# Shaping a minibinder against a SmpA/OmlA family protein

Our starting design is a 92-residue minibinder, modelled lying across the strands and loops of a SmpA/OmlA family protein from Xanthomonadaceae. Every structure and effect here is a prediction, with no measurement behind it.

The target: MGKMICAVLLGLCLHAPHAGAQVLWEGASYGMSPAQVQQRFPRAQMPEVPDKLAGGEVEGLRLADVRMAGHAFTASFFFGHDGLMQVMLGLDGMPAQADGMRAFEAVAGELGAAHGKPHSSEWTHAPFQRRTAQWMVDGATVKVFYMDVGTASIVNVIHQARAPDAPPGPRLRTPTGSGRTGEAGRRGE

The starting binder: MEEELEEIFEIEETLLEELEEVEAEAILELVEKGLDSPELTFKTPAGNKITVEGRYSAGNITFVIRITRPNGTKLKVNADPQGDARVYKIKN

The binder's first helix rests against the target's Phe128, Val149 and Leu172, while its strands and turns reach the target's Asp51, Arg62, Phe145 and Ile154. We compare each design with the baseline, the best so far. Swaps always refer to the binder.

## I61F + Y88D

With I61F + Y88D, the prediction is a far looser binder than the baseline. Ile61, in the fourth strand, leans on the target's Ile154, and Tyr88, in the last, grazes the target's Ala54 and Gly55. The variant cannot be placed reliably, so we can only suspect crowding by the new ring or a poorly accommodated charge. Neither swap stays.

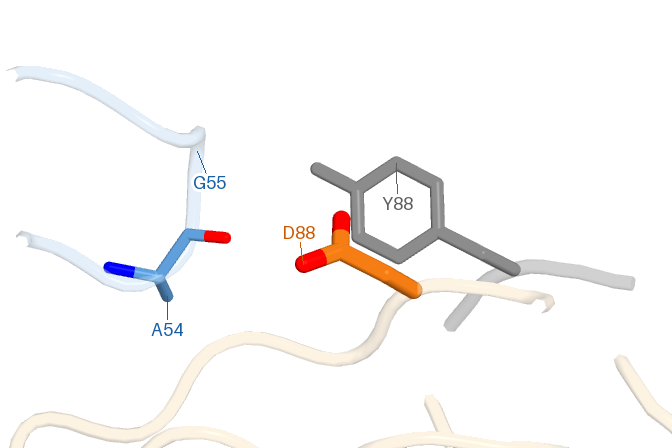
Y88D overlaid on the earlier pose near target Ala54 and Gly55, with the old side chain gray, the new orange and the target blue. In every panel, a dashed line is a polar contact in that particular model; the text follows the consensus of the predictions, so the two can differ.

## L16F + A58L

L16F + A58L may make the binder less potent, the model suggests. Helical Leu16 touches the target's Leu172, and Ala58 sits in a turn against the target's Arg62 and Thr74. Both swaps add bulk where room may be short, but no dependable arrangement emerges to show it. We drop both.

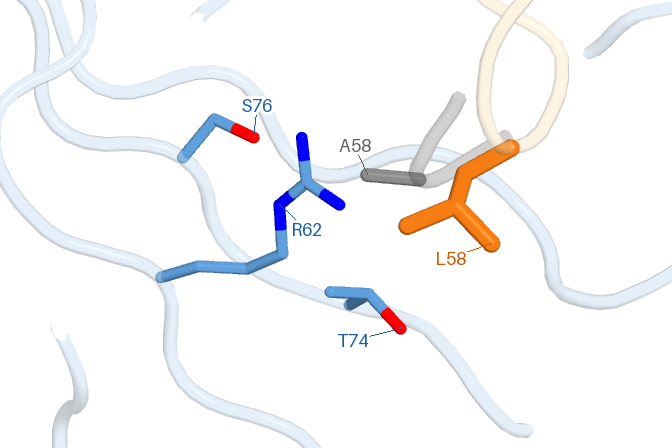
A58L beside target Arg62, Thr74 and Ser76.

## E20D + D84N

Built from the baseline, E20D + D84N is predicted to be much the weaker binder. Helical Glu20 forms a salt bridge with the target's Arg173, as does last-strand Asp84 with the target's Arg171. Shortening one acid and neutralizing the other could undermine both, though the variant's placement is too uncertain to tell. The baseline stands.

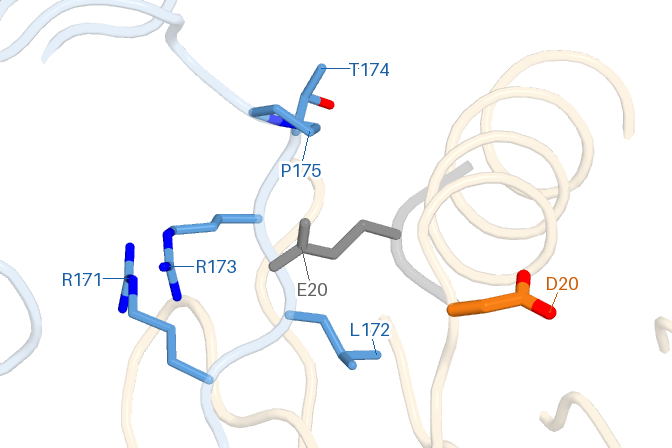
E20D overlaid on the earlier pose near target Arg171, Leu172 and Arg173.

## A58L + V87I

For A58L + V87I, we expect far looser binding. The turn gets leucine again, while Val87, which meets the target's Pro170 from the last strand, grows by a carbon. Without a trustworthy model of the complex, we cannot blame either swap alone. Both are discarded.

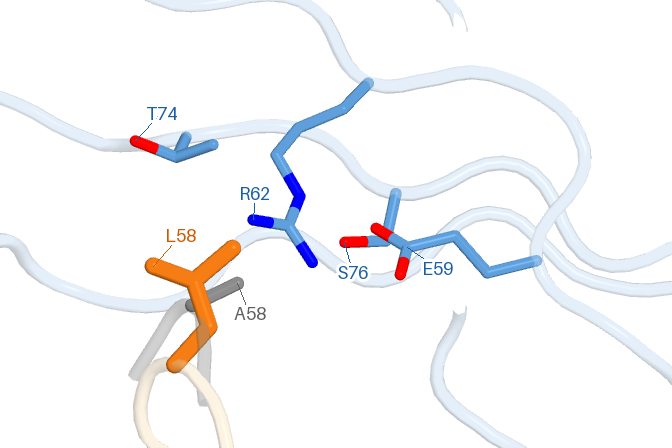
A58L with target Glu59, Arg62, Thr74 and Ser76.

## I11L + L16E

I11L + L16E is predicted to leave the binder far less potent. Ile11, in a loop, contacts the target's Pro170. Leucine changes its shape, and glutamate at 16 would put a charge against the target's greasy Leu172. That could be costly, but the binder's position is unresolved. We keep neither.

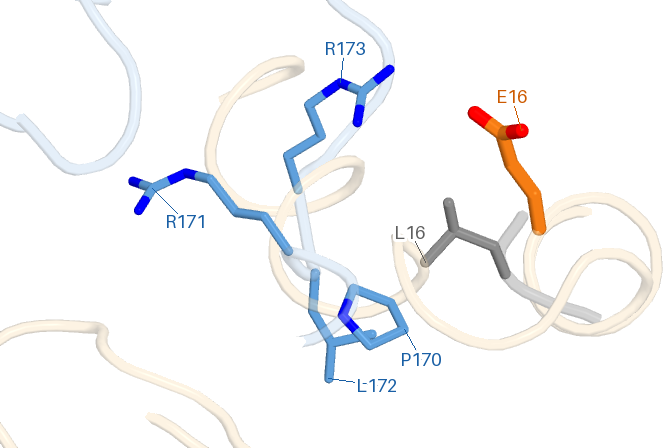
L16E overlaid on the earlier pose near target Pro170, Leu172 and Arg173.

## I11T + A58S

The I11T + A58S variant is, by computation, a much weaker binder. Both swaps bring a hydroxyl to a nonpolar side chain's contact, with the target's Pro170 and with its Arg62 and Thr74, respectively. Burying hydroxyls without partners may be the trouble, although no reliable structure confirms this. The starting design remains our baseline.

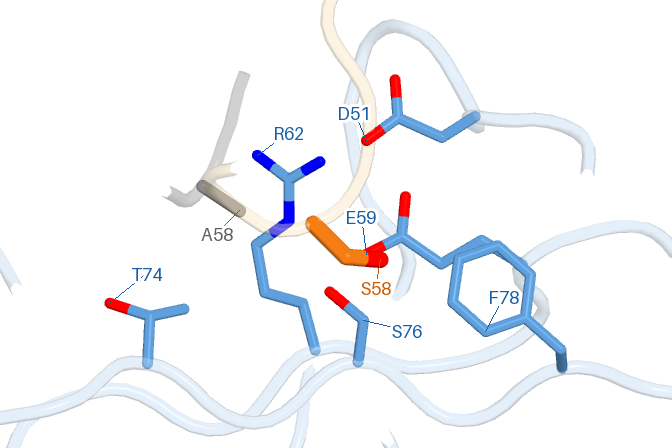
A58S overlaid on the earlier pose near target Asp51, Arg62 and Thr74.

## E17K + Q82N

With E17K + Q82N, the forecast is tighter binding. Helical position 17 has no lasting target contact with either charge. In a loop, the shorter Asn82 touches the target's Phe145 just as glutamine does, while the binder's Leu16 leaves the target's Leu172. These contacts do not explain the gain, but both swaps enter the baseline.

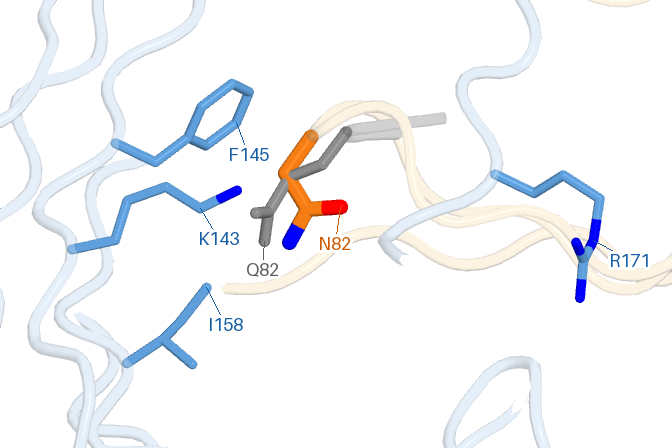
Q82N among target Lys143, Phe145, Ile158 and Arg171.

## V31Y + P81I

V31Y + P81I may render the binder more potent, according to the prediction. On the helix, Tyr31 keeps valine's contact with the target's Val149, reaches its Gly150 and Ala152, and hydrogen-bonds to its Thr151.

In the loop, Pro81 lies against the target's Phe145 and Met147. Isoleucine retains these and adds the target's Ile154, giving up a backbone hydrogen bond to the target's Arg130. Next door, the binder's Asn82 now hydrogen-bonds to the target's Asn156. Fuller coverage of this hydrophobic patch plausibly helps, though the swaps share the credit. Both go forward.

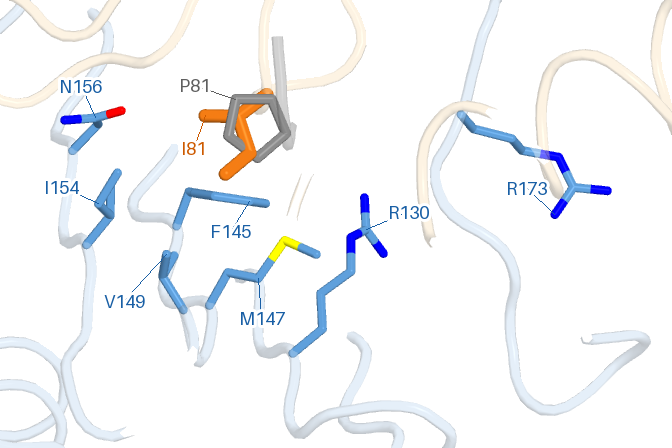
P81I with target Arg130, Phe145, Met147, Ile154 and Asn156.

## E23F + L28I

Made from this new baseline, E23F + L28I is predicted to be by far the weaker binder. Both helical positions keep their target partners, Leu172 for 23 and Phe128 for 28, yet the binder shifts. It gains backbone hydrogen bonds to the target's Pro170 and Leu172, but its Tyr31, Tyr56 and Asn82 lose theirs to the target's Thr151, Gly93 and Asn156. That may be a poor trade, and we leave both swaps behind.

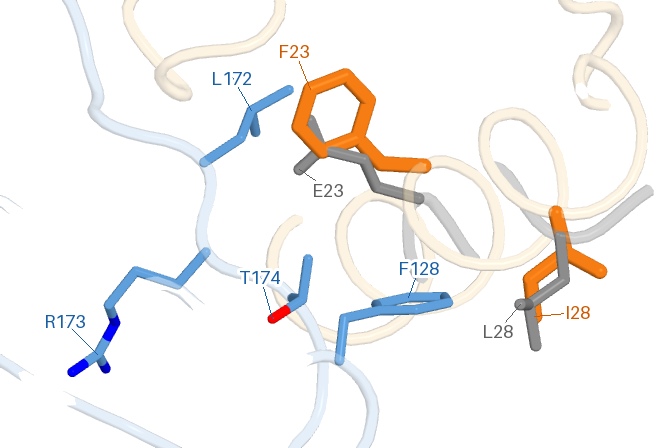
E23F + L28I near target Phe128 and Leu172.

## E23K + Y31V

For E23K + Y31V, the model points to a tighter binder. Lys23 gives up glutamate's contact with the target's Leu172, and the restored Val31 touches only the target's Val149, so tyrosine's extra reach proves dispensable here.

The binder shifts, and the backbones of its Phe9 and Ile11 now hydrogen-bond to the backbone of the target's Arg171, while its Glu13 meets the target's Leu172. This pairing may outweigh the losses, though we cannot say which swap brings it about. This becomes the baseline.

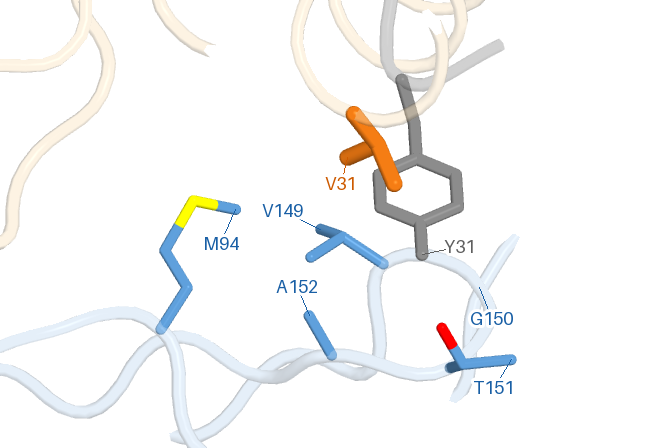
Y31V beside target Val149, Gly150, Thr151 and Ala152.

## K43T + R86K

K43T + R86K is expected to leave the binder about equally potent. Position 43, in the second strand, has no persistent target contact either way. In the last strand, Lys86 keeps arginine's charge and its contacts with the target's Ala54 and Gly55, but loses the target's Pro167, apparently at little cost. The baseline is unchanged.

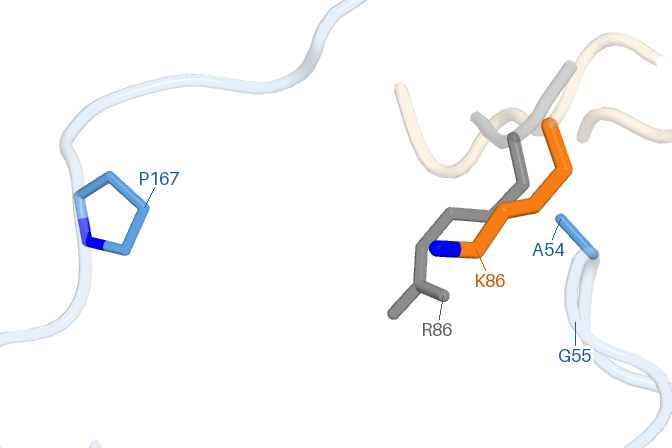
R86K near target Ala54, Gly55 and Pro167.

## I8V + K43T

The I8V + K43T variant is computed to be neither stronger nor weaker. Neither loop position 8 nor strand position 43 engages the target steadily, before or after, which probably explains the indifference. We adopt neither swap.

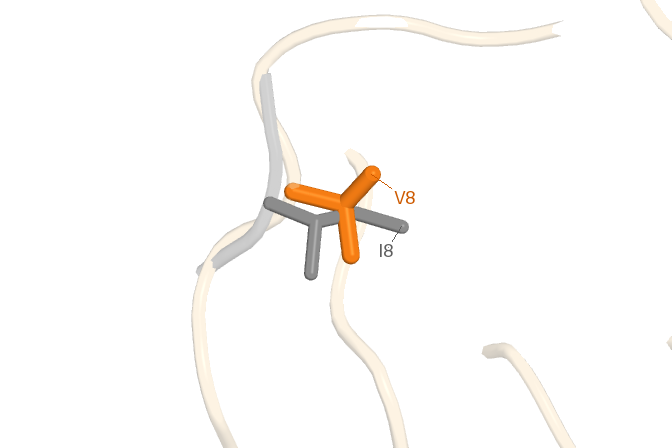
I8V, with no target residue close enough to draw.

## T41S + K43T

With T41S + K43T, predicted binding is on par with the baseline. These second-strand positions stay clear of lasting contact, so losing a methyl group and a charge seems to matter little. Neither swap is retained.

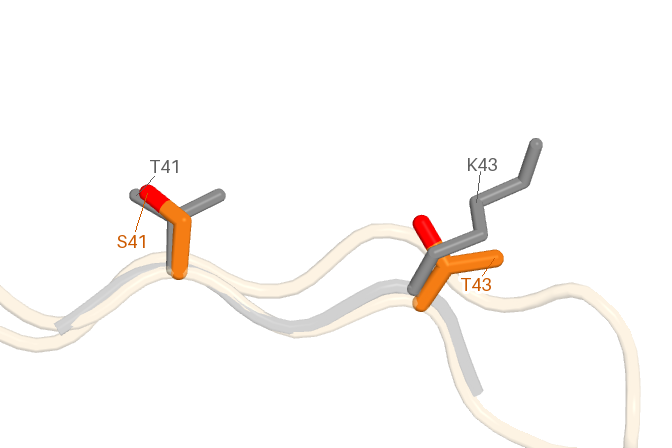
T41S + K43T, with no target residue near enough to show.

## F9D + P38V

F9D + P38V may leave potency about the same, the model says. Phe9 bonds through its backbone to the target's Arg171, whereas Asp9 only brushes that residue. Loop position 38 stays out of steady contact. As the binder shifts, its Val31 picks up the target's Met94, perhaps compensating. We hold on to the baseline.

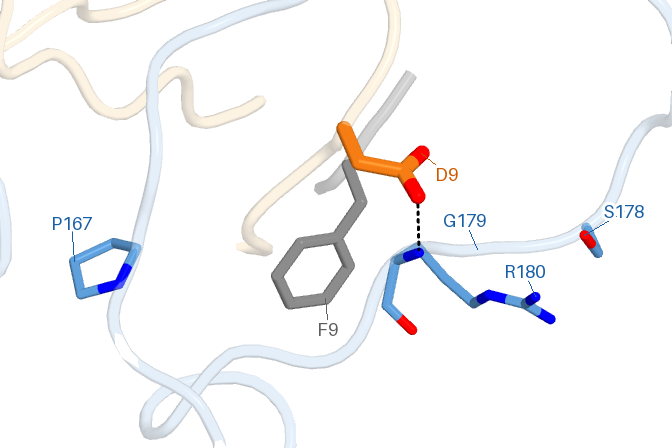
F9D with target Pro167, Ser178, Gly179 and Arg180.

## A58L + R69Y

Built from the baseline, A58L + R69Y is predicted to be the far weaker binder. Tyrosine removes a fourth-strand positive charge near the target's Arg173, which ought to ease repulsion. Leu58 touches the target's Thr74 as well as alanine's partner, Arg62. But nearby, the binder's Arg55 slips off the target's Val49, and its Tyr56 off the target's Ile154. Leucine may be disturbing the turn, though it is never tested alone. Both swaps are rejected.

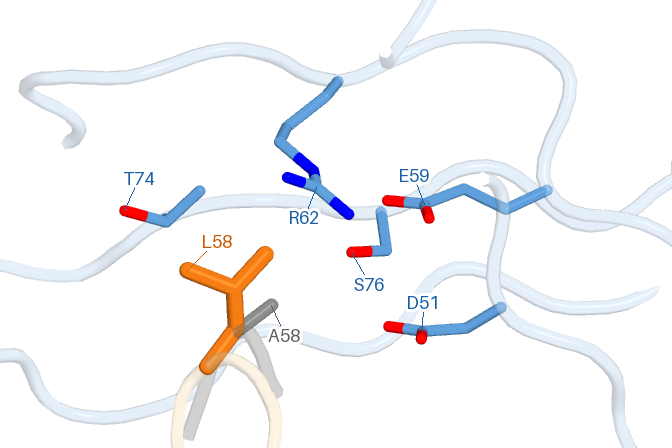
A58L among target Asp51, Arg62, Thr74 and Ser76.

## What this target wants

Our best design comes from the E23K + Y31V step and differs from the start by E17K + E23K + P81I + Q82N. It has a confidently modelled interface and is predicted to bind far more tightly than the start.

Its sequence: MEEELEEIFEIEETLLKELEEVKAEAILELVEKGLDSPELTFKTPAGNKITVEGRYSAGNITFVIRITRPNGTKLKVNADINGDARVYKIKN

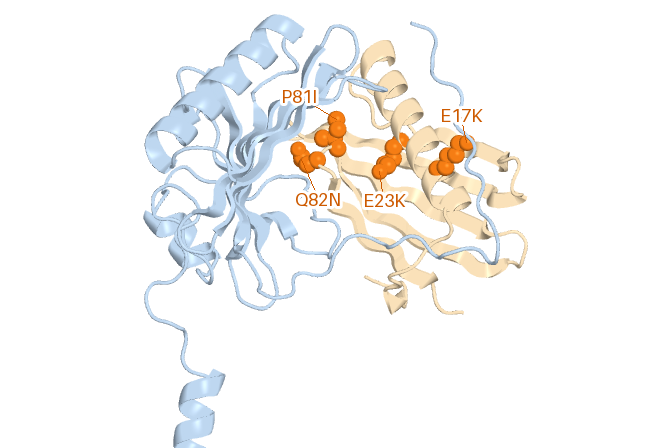
The final complex, with the target pale blue, the binder pale orange and side chains changed from the start as orange spheres.

The predictions favor hydrophobic coverage. The binder's Ala24, Ile27, Leu28 and Val31 cover the target's Phe128 and Val149, and its Ile61 and Ile81 meet the target's Ile154, with Ile81 also spanning the target's Phe145 and Met147.

They favor polar partners alongside: binder Arg55 and Ser57 for the target's Asp51, and a short amide at 82 for its Asn156. Along the target's loop from Pro170 to Arg173, the preferred design offers backbone hydrogen bonds from positions 9 and 11, nonpolar Ile11 and Val87, and an acid at 12.

Binder positions 8, 38, 41 and 43 look tolerant, and lysine serves at 86. With the caution that every swap comes paired, the predictions argue against disturbing Ile11, Leu16 or Ile61, weakening the acids at 20 and 84 together, or combining Phe23 with Ile28. Most consistently, they favor a small, nonpolar alanine at 58, since every design that replaces it fares worse.